How does a small protein grip a surface where greasy side chains sit right beside charged ones? The target here, a GIY-YIG nuclease family protein from Oscillospiraceae, presents phenylalanine, methionine and proline among arginines, asparagines and an aspartate. A partner has to cover nonpolar surface without leaving polar groups stranded away from water.

The target sequence is: MARTEHQKELLAAYRERPITGAVCAVTDTVSGRTLLLASPNPAGQRNRFQFAVSTDMPLHPAMAADWRAHGGAAFTFTQLETLEKKPDQTDRQFQEELELLRDIWRERLAAEGKEFYR

The starting design, a helical minibinder of 91 residues, is: MTEEEKKELAKEIAKEALEALEKGDIEEAFFLTIIVAAILNPEIILNEKDIEEMMREMFPGPNEEVSEEEYEDWLKENQKKMKEYLKKVVQ

Backbone model:
């Protein structure tokens, strides 16, 4: 059936899509303090941030005091830089590369005077 | 499902979550709270893997970055927040 063959082509193309991770930042806009996250699944990380805001349950223990003082609505979620997983990388190697990228971003932001929750 | 039907389902699940909290089944309560929030906020798109990661993040245990006292305070505050949220949903 033509639809079945087309479905196979779509699934093959979908499976060959690159996996994209990111260094994400959750920032308290009142204090300016930031939590940096090396995320192999930024869409899922953003959903978890949205859940935290919706329930008013802090995303991380380190930000609980600021969350209590300023509210979850004062926090923002952004992606600082994306990184594509290479076909020959393991998940562990990709995670390690994301963590190195996060550390580079931490140095850059610290040089600009930014403060961090961890 | 209509908006009224979603609110009714969310209220039913929220009542179950409050019962789980009273029994001390905090993990079950949090799982049900995720479902309630996803019903009421359609922009929150969660698959089974996302939920598993959220459960792990909420109950990480004490570790190098979080002392036992910090973890206990975290759990207590989040249980209080969860209860407040669920009560609003049931109203």
């Amino acid at each position: 059936m033509a639809r079945t063959e087309h479905q196979k082509e779509l699934l093959a193309a979908y499976r060959e899509r690159p996996i994209t991770g990111a260094v994400c930042a959750v920032t308290d806009t009142v204090s300016g303090r930031t939590l940096l996250l090396a995320s192999p699944n930024p869409a899922g990380q953003r959903n978890r941030f949205q859940f935290a805001v919706s329930t008013d349950m802090p995303l991380h223990p380190a930000m609980a005091a600021d969350w209590r003082a300023h509210g979850g609505a004062a926090f923002t979620f952004t992606q600082l830089e994306t990184l594509e997983k290479k076909p020959d990388q393991t998940d562990r190697q990709f995670q390690e590369e994301l963590e190195l990228l996060r550390d580079i971003w931490r140095e850059r932001l610290a040089a600009e005077g930014k403060e961090f929750y961890r | 499902m209509t908006e009224e039907e979603k609110k009714e389902l969310a209220k039913e699940i929220a009542k179950e979550a409050l019962e789980a909290l009273e029994k001390g089944d905090i993990e079950e309560a949090f799982f049900l709270t995720i479902i309630v929030a996803a019903i009421l906020n359609p922009e929150i798109i969660l698959n089974e893997k996302d939920i598993e990661e959220m459960m792990r993040e909420m109950f990480p245990g004490p570790n190098e970055e979080v002392s036992e006292e910090e973890y206990e305070d975290w759990l207590k505050e989040n249980q209080k927040k969860m209860k407040e949220y669920l009560k609003k949903v049931v109203q």

Every verdict on binding here comes from a computed assessment of a predicted structure, and nothing is measured. Each round makes one replacement in the template, meaning the best design so far.

## Round 1: Trp74→Tyr

Trp74, in the binder's fourth helix, rests against the target's Pro58, Leu59, His60 and Pro61. Suppose tyrosine takes its place: what happens to predicted binding? Probably very little, so the template stays.

Tyrosine keeps most of the packing and hydrogen-bonds to the target backbone at Pro58 and Leu59. Those bonds may offset losses elsewhere, including binder Glu77's salt bridge to target Arg68.

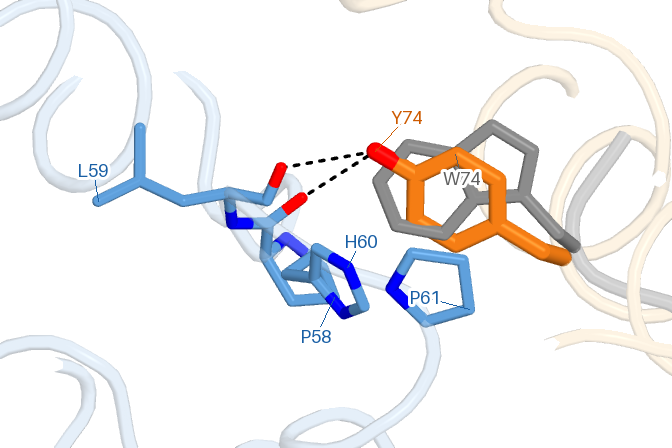
Trp74→Tyr, with the old side chain in gray, the new one in orange, and target Pro58, Leu59, His60 and Pro61 in blue. Here and below, any dashes link polar atoms that lie close in one sampled model; only those that persist from model to model count as bonds in the text.

## Round 2: Glu53→Asn

Glu53, in the binder's third helix, lies against target Arg48 and forms a salt bridge with it. If you try asparagine, what should you anticipate? Essentially no change in predicted binding, and the replacement is not kept.

Asn53 makes no lasting contact with the target. Binder Glu57 also pairs with Arg48, which may make this salt bridge dispensable.

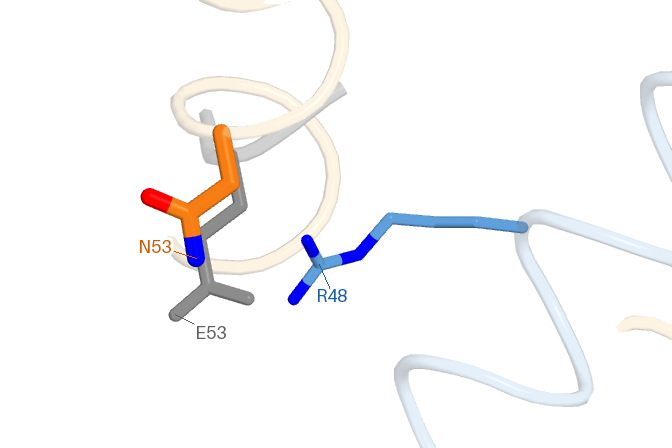
Glu53→Asn beside target Arg48.

## Round 3: Lys81→Thr

Lys81, in the binder's fourth helix, forms a salt bridge with target Asp56. Is binding impaired by threonine here? No, it is predicted to be preserved, though without a gain the lysine stays.

Thr81 leans on target Met57 instead, and binder Thr33 meets target Phe51. The added packing plausibly makes up for the lost charge pair.

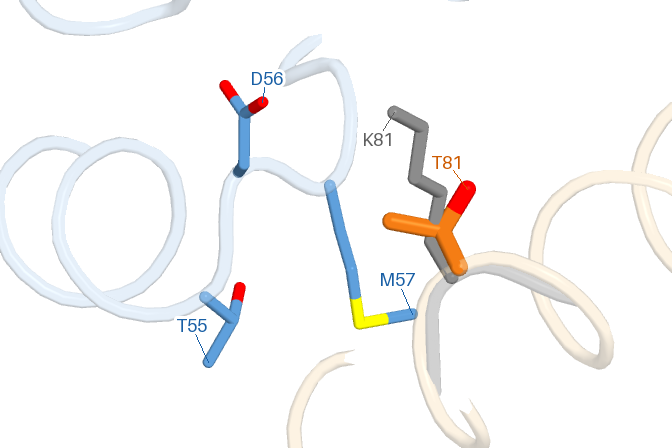
Lys81→Thr with target Thr55, Asp56 and Met57.

## Round 4: Asn78→Asp

Asn78, also in the binder's fourth helix, sits against target Met57. Does aspartate strengthen or weaken the modelled complex? It weakens it, and Asn78 remains.

This variant cannot be placed on the target with confidence, so its contacts are unknown. Aspartate is nearly the same size as asparagine, which suggests that the cost comes from putting a charge beside nonpolar methionine.

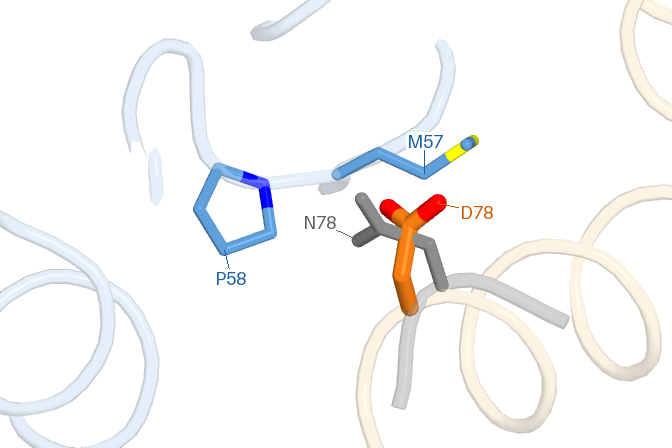
Asn78→Asp with target Met57 and Pro58.

## Round 5: Thr33→Met

Thr33, in the binder's second helix, only grazes target Phe51 and Thr55. Does methionine weaken or strengthen binding? Neither: the prediction holds steady, and so does the template.

The longer side chain reaches target Thr55 and Met57. Other binder residues already cover both, so the extra packing may add little.

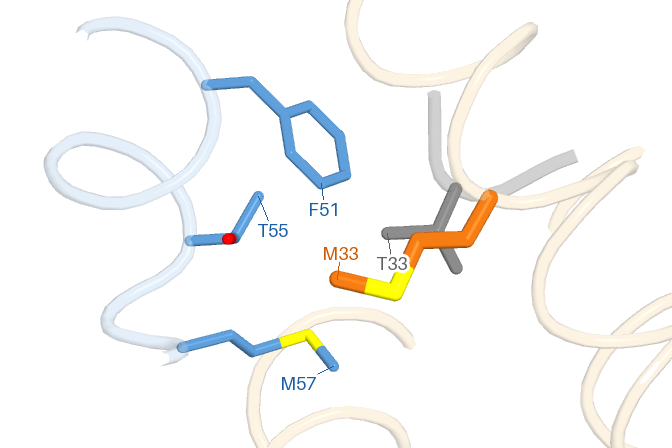
Thr33→Met near target Phe51, Thr55 and Met57.

## Round 6: Glu57→Asp

Glu57, in the binder's third helix, lies along target Arg48 and pairs with its charge. True or false: the aspartate variant binds less tightly than the template? False; predicted binding is roughly equal, and Glu57 is retained.

The shorter acid gives up the packing but keeps the salt bridge, which appears to be enough here.

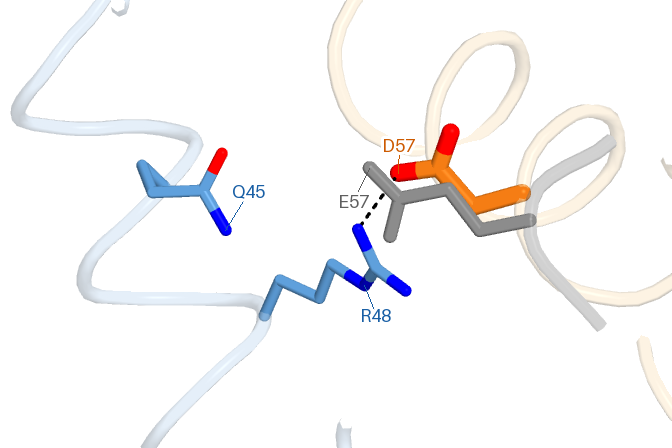
Glu57→Asp with target Gln45 and Arg48.

## Round 7: Leu46→Asn

Leu46, in a binder loop, just brushes target Asn47. Suppose it becomes asparagine: how does binding respond? The prediction is for little change, so the leucine stays.

Asn46 is just as marginal a contact. Target Asn47 loses its backbone hydrogen bond with binder Ile45 but gains a bond with binder Asp50, perhaps an even trade.

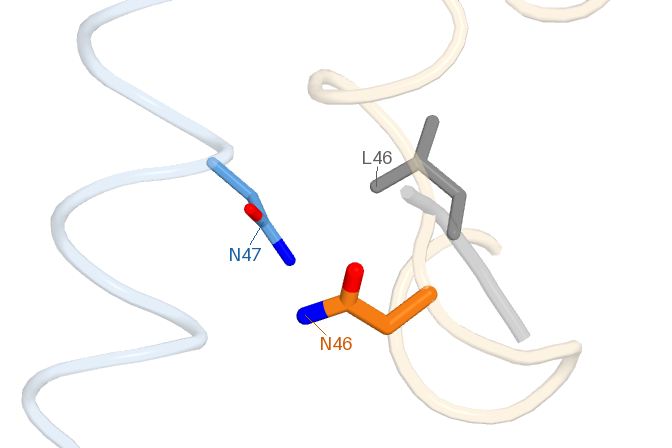
Leu46→Asn near target Asn47, with the old binder laid onto the new pose.

## Round 8: Glu65→Gly

Glu65, in the loop before the binder's fourth helix, meets target Arg118 through packing and a backbone hydrogen bond. What would you anticipate from glycine? Predicted binding improves, and Glu65→Gly joins the template.

Gly65 has no steady hold on the target. Elsewhere, binder Asp50 gains a hydrogen bond to target Asn41, and binder Trp74 trades packing against target Pro58 for a hydrogen bond to its backbone. Glycine's flexibility may let the neighboring helices settle more comfortably.

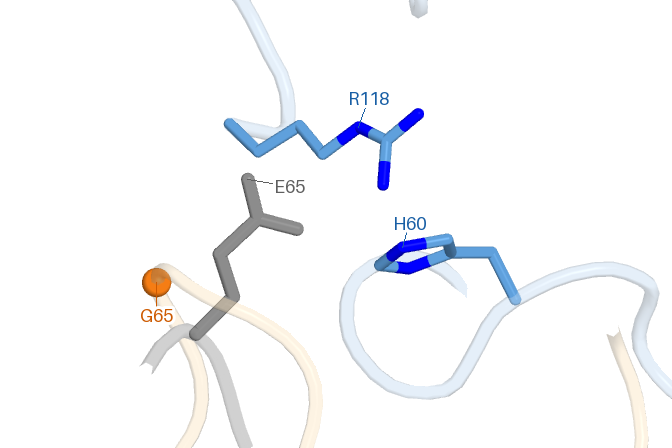
Glu65→Gly with target His60 and Arg118.

## Round 9: Trp74→Tyr with Gly65

Binder Trp74 now bonds to the backbone of target Pro58 and covers His60 and Pro61. Is binding impaired by tyrosine in this setting? Yes, the prediction is weaker binding, and tryptophan keeps its place.

Tyr74 retains those contacts and adds packing against Pro58, but the binder shifts on the target. The local contacts do not explain the decline, though the shift may contribute.

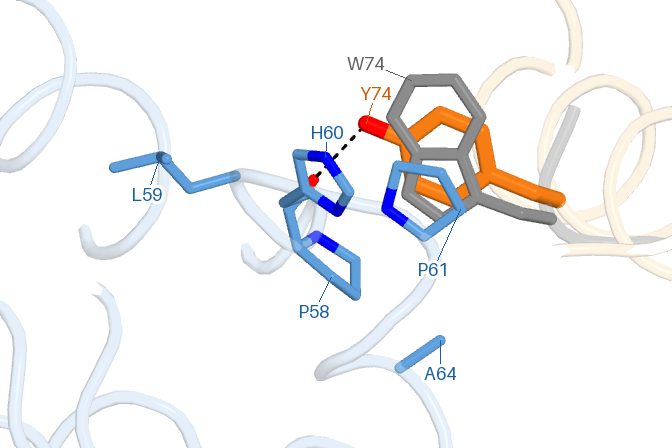
Trp74→Tyr with target Pro58, Leu59, His60, Pro61 and Ala64.

## Round 10: Pro60→Phe

Pro60, in the binder's third helix, has no persistent contact with the target. Does phenylalanine strengthen or weaken the complex? It is predicted to strengthen it, and Pro60→Phe is carried forward.

Phe60 does not engage the target either, but nearby binder Pro62 now touches target Pro61. Proline lacks the backbone NH that helices use for hydrogen bonding, so replacing it may help this helix and reposition the following loop.

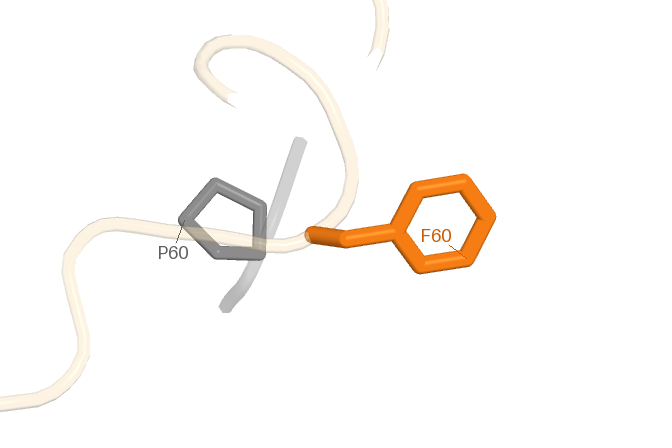
Pro60→Phe, with no target residue close enough to draw.

## Round 11: Asp50→Gln

Asp50, in the binder's third helix, hydrogen-bonds to target Asn41. Does glutamine weaken or strengthen predicted binding? It weakens it, so the aspartate stays.

Gln50 loses the bond and only skims target Asn41, Gly44 and Asn47. A short carboxylate probably meets the asparagine's amide better than a longer, neutral side chain can.

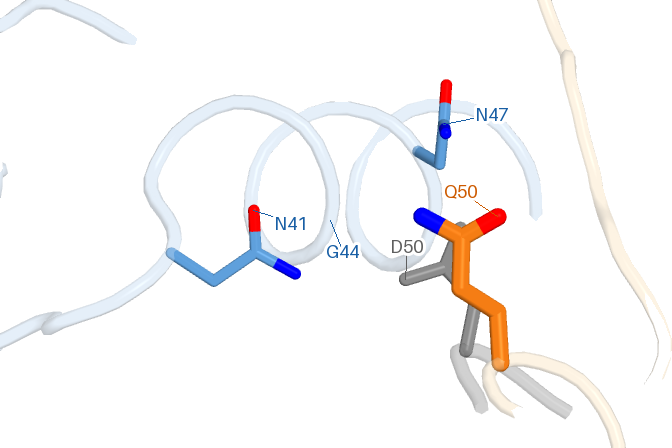
Asp50→Gln with target Asn41, Gly44 and Asn47.

## Round 12: Glu16→Lys

Glu16 lies in the binder's first helix, away from the interface. True or false: the lysine variant binds less tightly than the template? False; it is predicted to bind far more tightly, and it becomes the new template.

Lys16 also stays clear of the target. Binder Ile44 picks up packing against target Phe51, while binder Glu53 loses its salt bridge and binder Pro62 its contact. These small changes do not explain so large a gain. The charge reversal might act through the acid-rich binder's own fold, but that is conjecture.

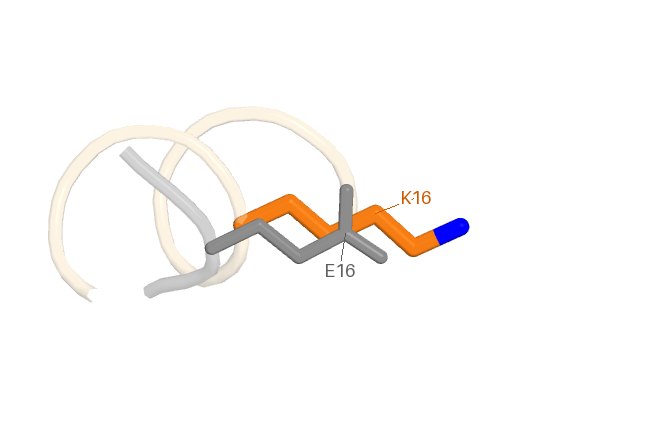
Glu16→Lys, with no target residue near enough to show.

## Round 13: Trp74→Tyr with Lys16, Phe60 and Gly65

In this template, Trp74 covers target Leu59, His60 and Pro61 and bonds to the backbone of Pro58. Suppose tyrosine goes in here: what happens? Binding is expected to weaken, and the replacement is dropped.

Tyr74 bonds to the target backbone at Pro58 and Leu59 and rests on Pro58, His60 and Pro61, while binder Glu77 loses its salt bridge to target Arg68. The same trade is neutral in round 1, so its cost seems to depend on the rest of the binder.

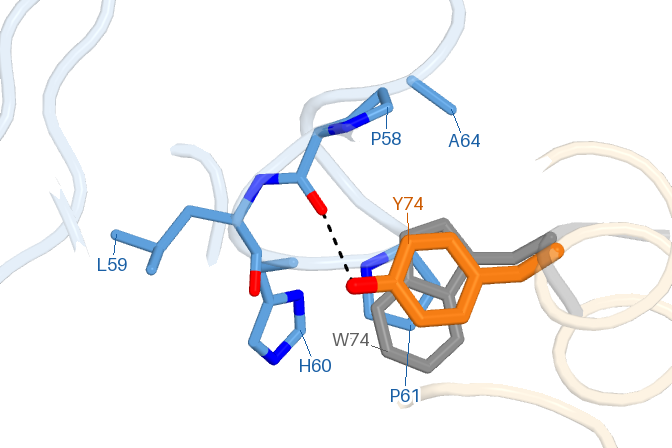
Trp74→Tyr against target Pro58, Leu59, His60, Pro61 and Ala64.

## Round 14: Ile34→Leu

Ile34, in the binder's second helix, presses on target Phe51. If you try leucine, what outcome would you expect? Essentially no change in computed binding, which leaves the template as it is.

Leu34 touches the same ring, and binder Glu53 regains its salt bridge to target Arg48. Either branched hydrocarbon seems to suit the phenylalanine.

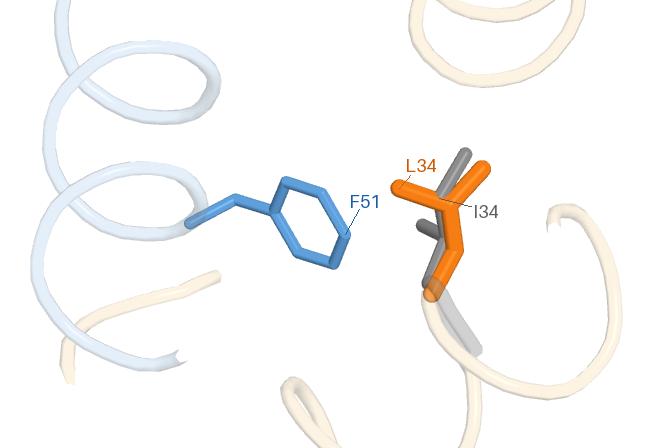
Ile34→Leu beside target Phe51.

## Round 15: Tyr71→Phe

Tyr71, in the binder's fourth helix, makes no steady contact with the target. Is binding impaired by phenylalanine, which simply lacks the hydroxyl? Yes, predicted binding falls sharply, and Tyr71 stays.

Phe71 is also out of contact, yet the binder shifts. Its Asp50, Met54 and Trp74 lose contacts with target Asn41, Arg48 and Leu59, respectively, and new contacts from binder Glu43 and Glu64 apparently fail to compensate. The hydroxyl may help hold the binder's own shape.

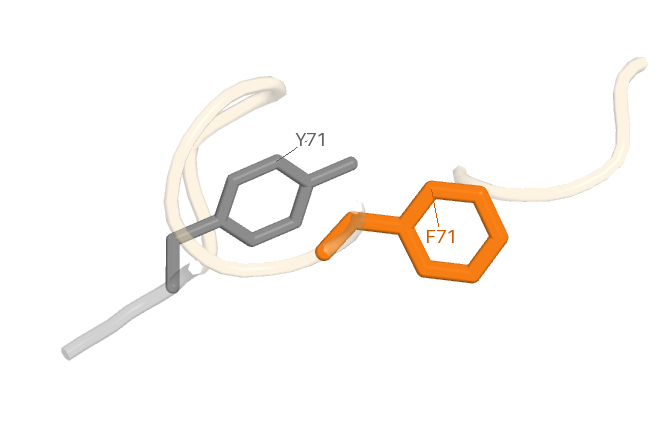
Tyr71→Phe, with the old binder laid onto the new pose and no target residue close enough to draw.

## Round 16: Ile45→Ser

Ile45, in a binder loop, makes a backbone hydrogen bond with target Asn47. Does serine strengthen or weaken the modelled complex? It does neither, and the template is unchanged.

Ser45 makes the same bond. Because the contact runs through the backbone, the side chain probably matters little.

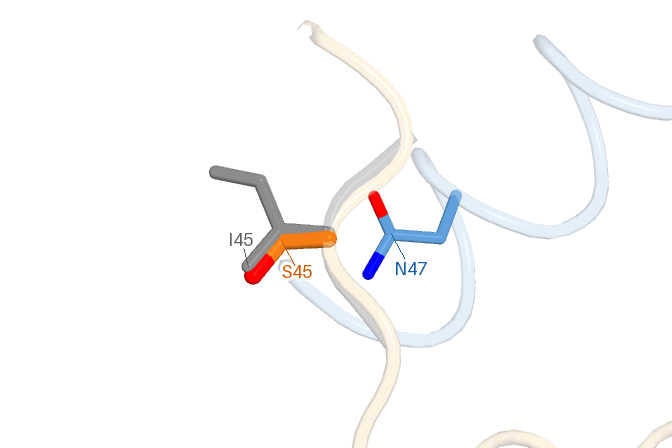
Ile45→Ser beside target Asn47.

## Round 17: Ile44→Leu

Ile44, in the same binder loop, nestles against target Gln50 and Phe51. Does leucine weaken or strengthen binding? Neither; predicted binding is steady, so isoleucine remains.

Leu44 keeps both contacts and also reaches target Asn47. The two isomers likely offer much the same nonpolar cover.

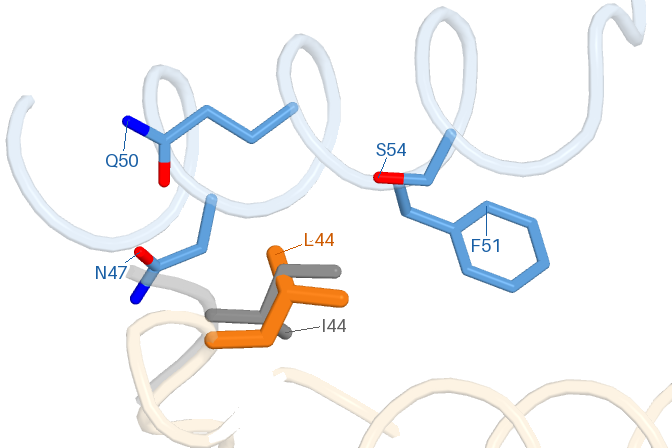
Ile44→Leu with target Asn47, Gln50, Phe51 and Ser54.

## Round 18: Phe30→Tyr

Phe30, in the binder's second helix, lies against target Phe51 and Met57. True or false: the tyrosine variant binds less tightly than the template? False; computed binding is about equal, and the replacement is not adopted.

Tyr30 touches the same pair, suggesting that the ring does the work and the hydroxyl is merely tolerated.

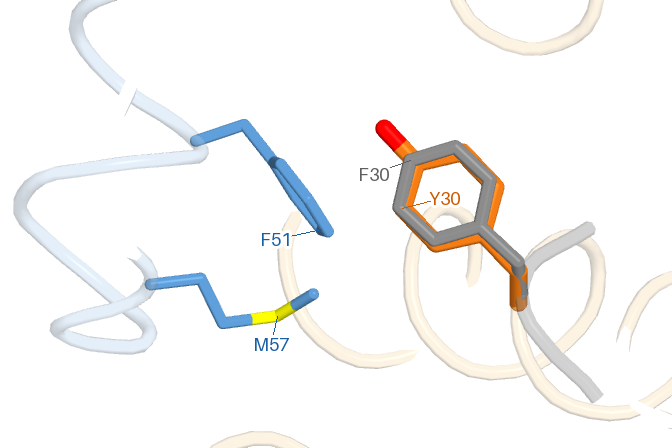
Phe30→Tyr with target Phe51 and Met57.

## What the predictions favor

The best design carries Glu16→Lys, Pro60→Phe and Glu65→Gly. Its interface is modelled with confidence, and it is predicted to bind far better than the starting design, although none of the three new residues steadily touches the target.

Its sequence is: MTEEEKKELAKEIAKKALEALEKGDIEEAFFLTIIVAAILNPEIILNEKDIEEMMREMFFGPNEGVSEEEYEDWLKENQKKMKEYLKKVVQ

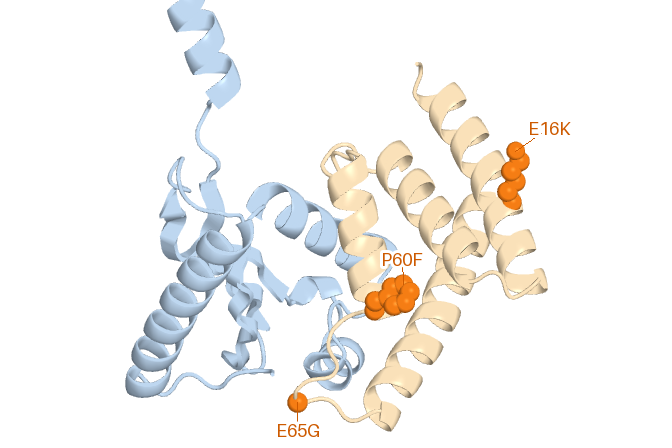
The final complex, with the target in pale blue, the binder in pale orange, and the side chains that differ from the start as orange spheres.

The predictions favor a largely nonpolar cover for target Phe51 and Met57. Binder Phe30, Thr33, Ile34, Ala37, Ile44 and Met54 surround the phenylalanine, while Phe30, Asn78, Lys81 and Met82 meet the methionine. Tyrosine at binder position 30 and leucine at 34 or 44 are tolerated, but position 78 fares better as a neutral amide than as an acid. Against the target stretch from Pro58 to Pro61, tryptophan is the safer choice at binder position 74, since tyrosine at best matches it.

Around this core, the models favor a short acid at binder position 50 for target Asn41, an acid of either length at binder position 57 for target Arg48, and a backbone bond from binder position 45 to target Asn47. Binder Glu77 and Lys81 pair with target Arg68 and Asp56, though not every salt bridge is needed: those of binder Glu53 and Lys81 can each be removed from the starting design at little predicted cost.

Behind the interface, the predictions favor a binder with Lys16, Phe60, a flexible Gly65 and Tyr71 with its hydroxyl intact. The replacements they warn against all look modest: Asn78→Asp, Asp50→Gln, Trp74→Tyr in the improved templates and, above all, Tyr71→Phe.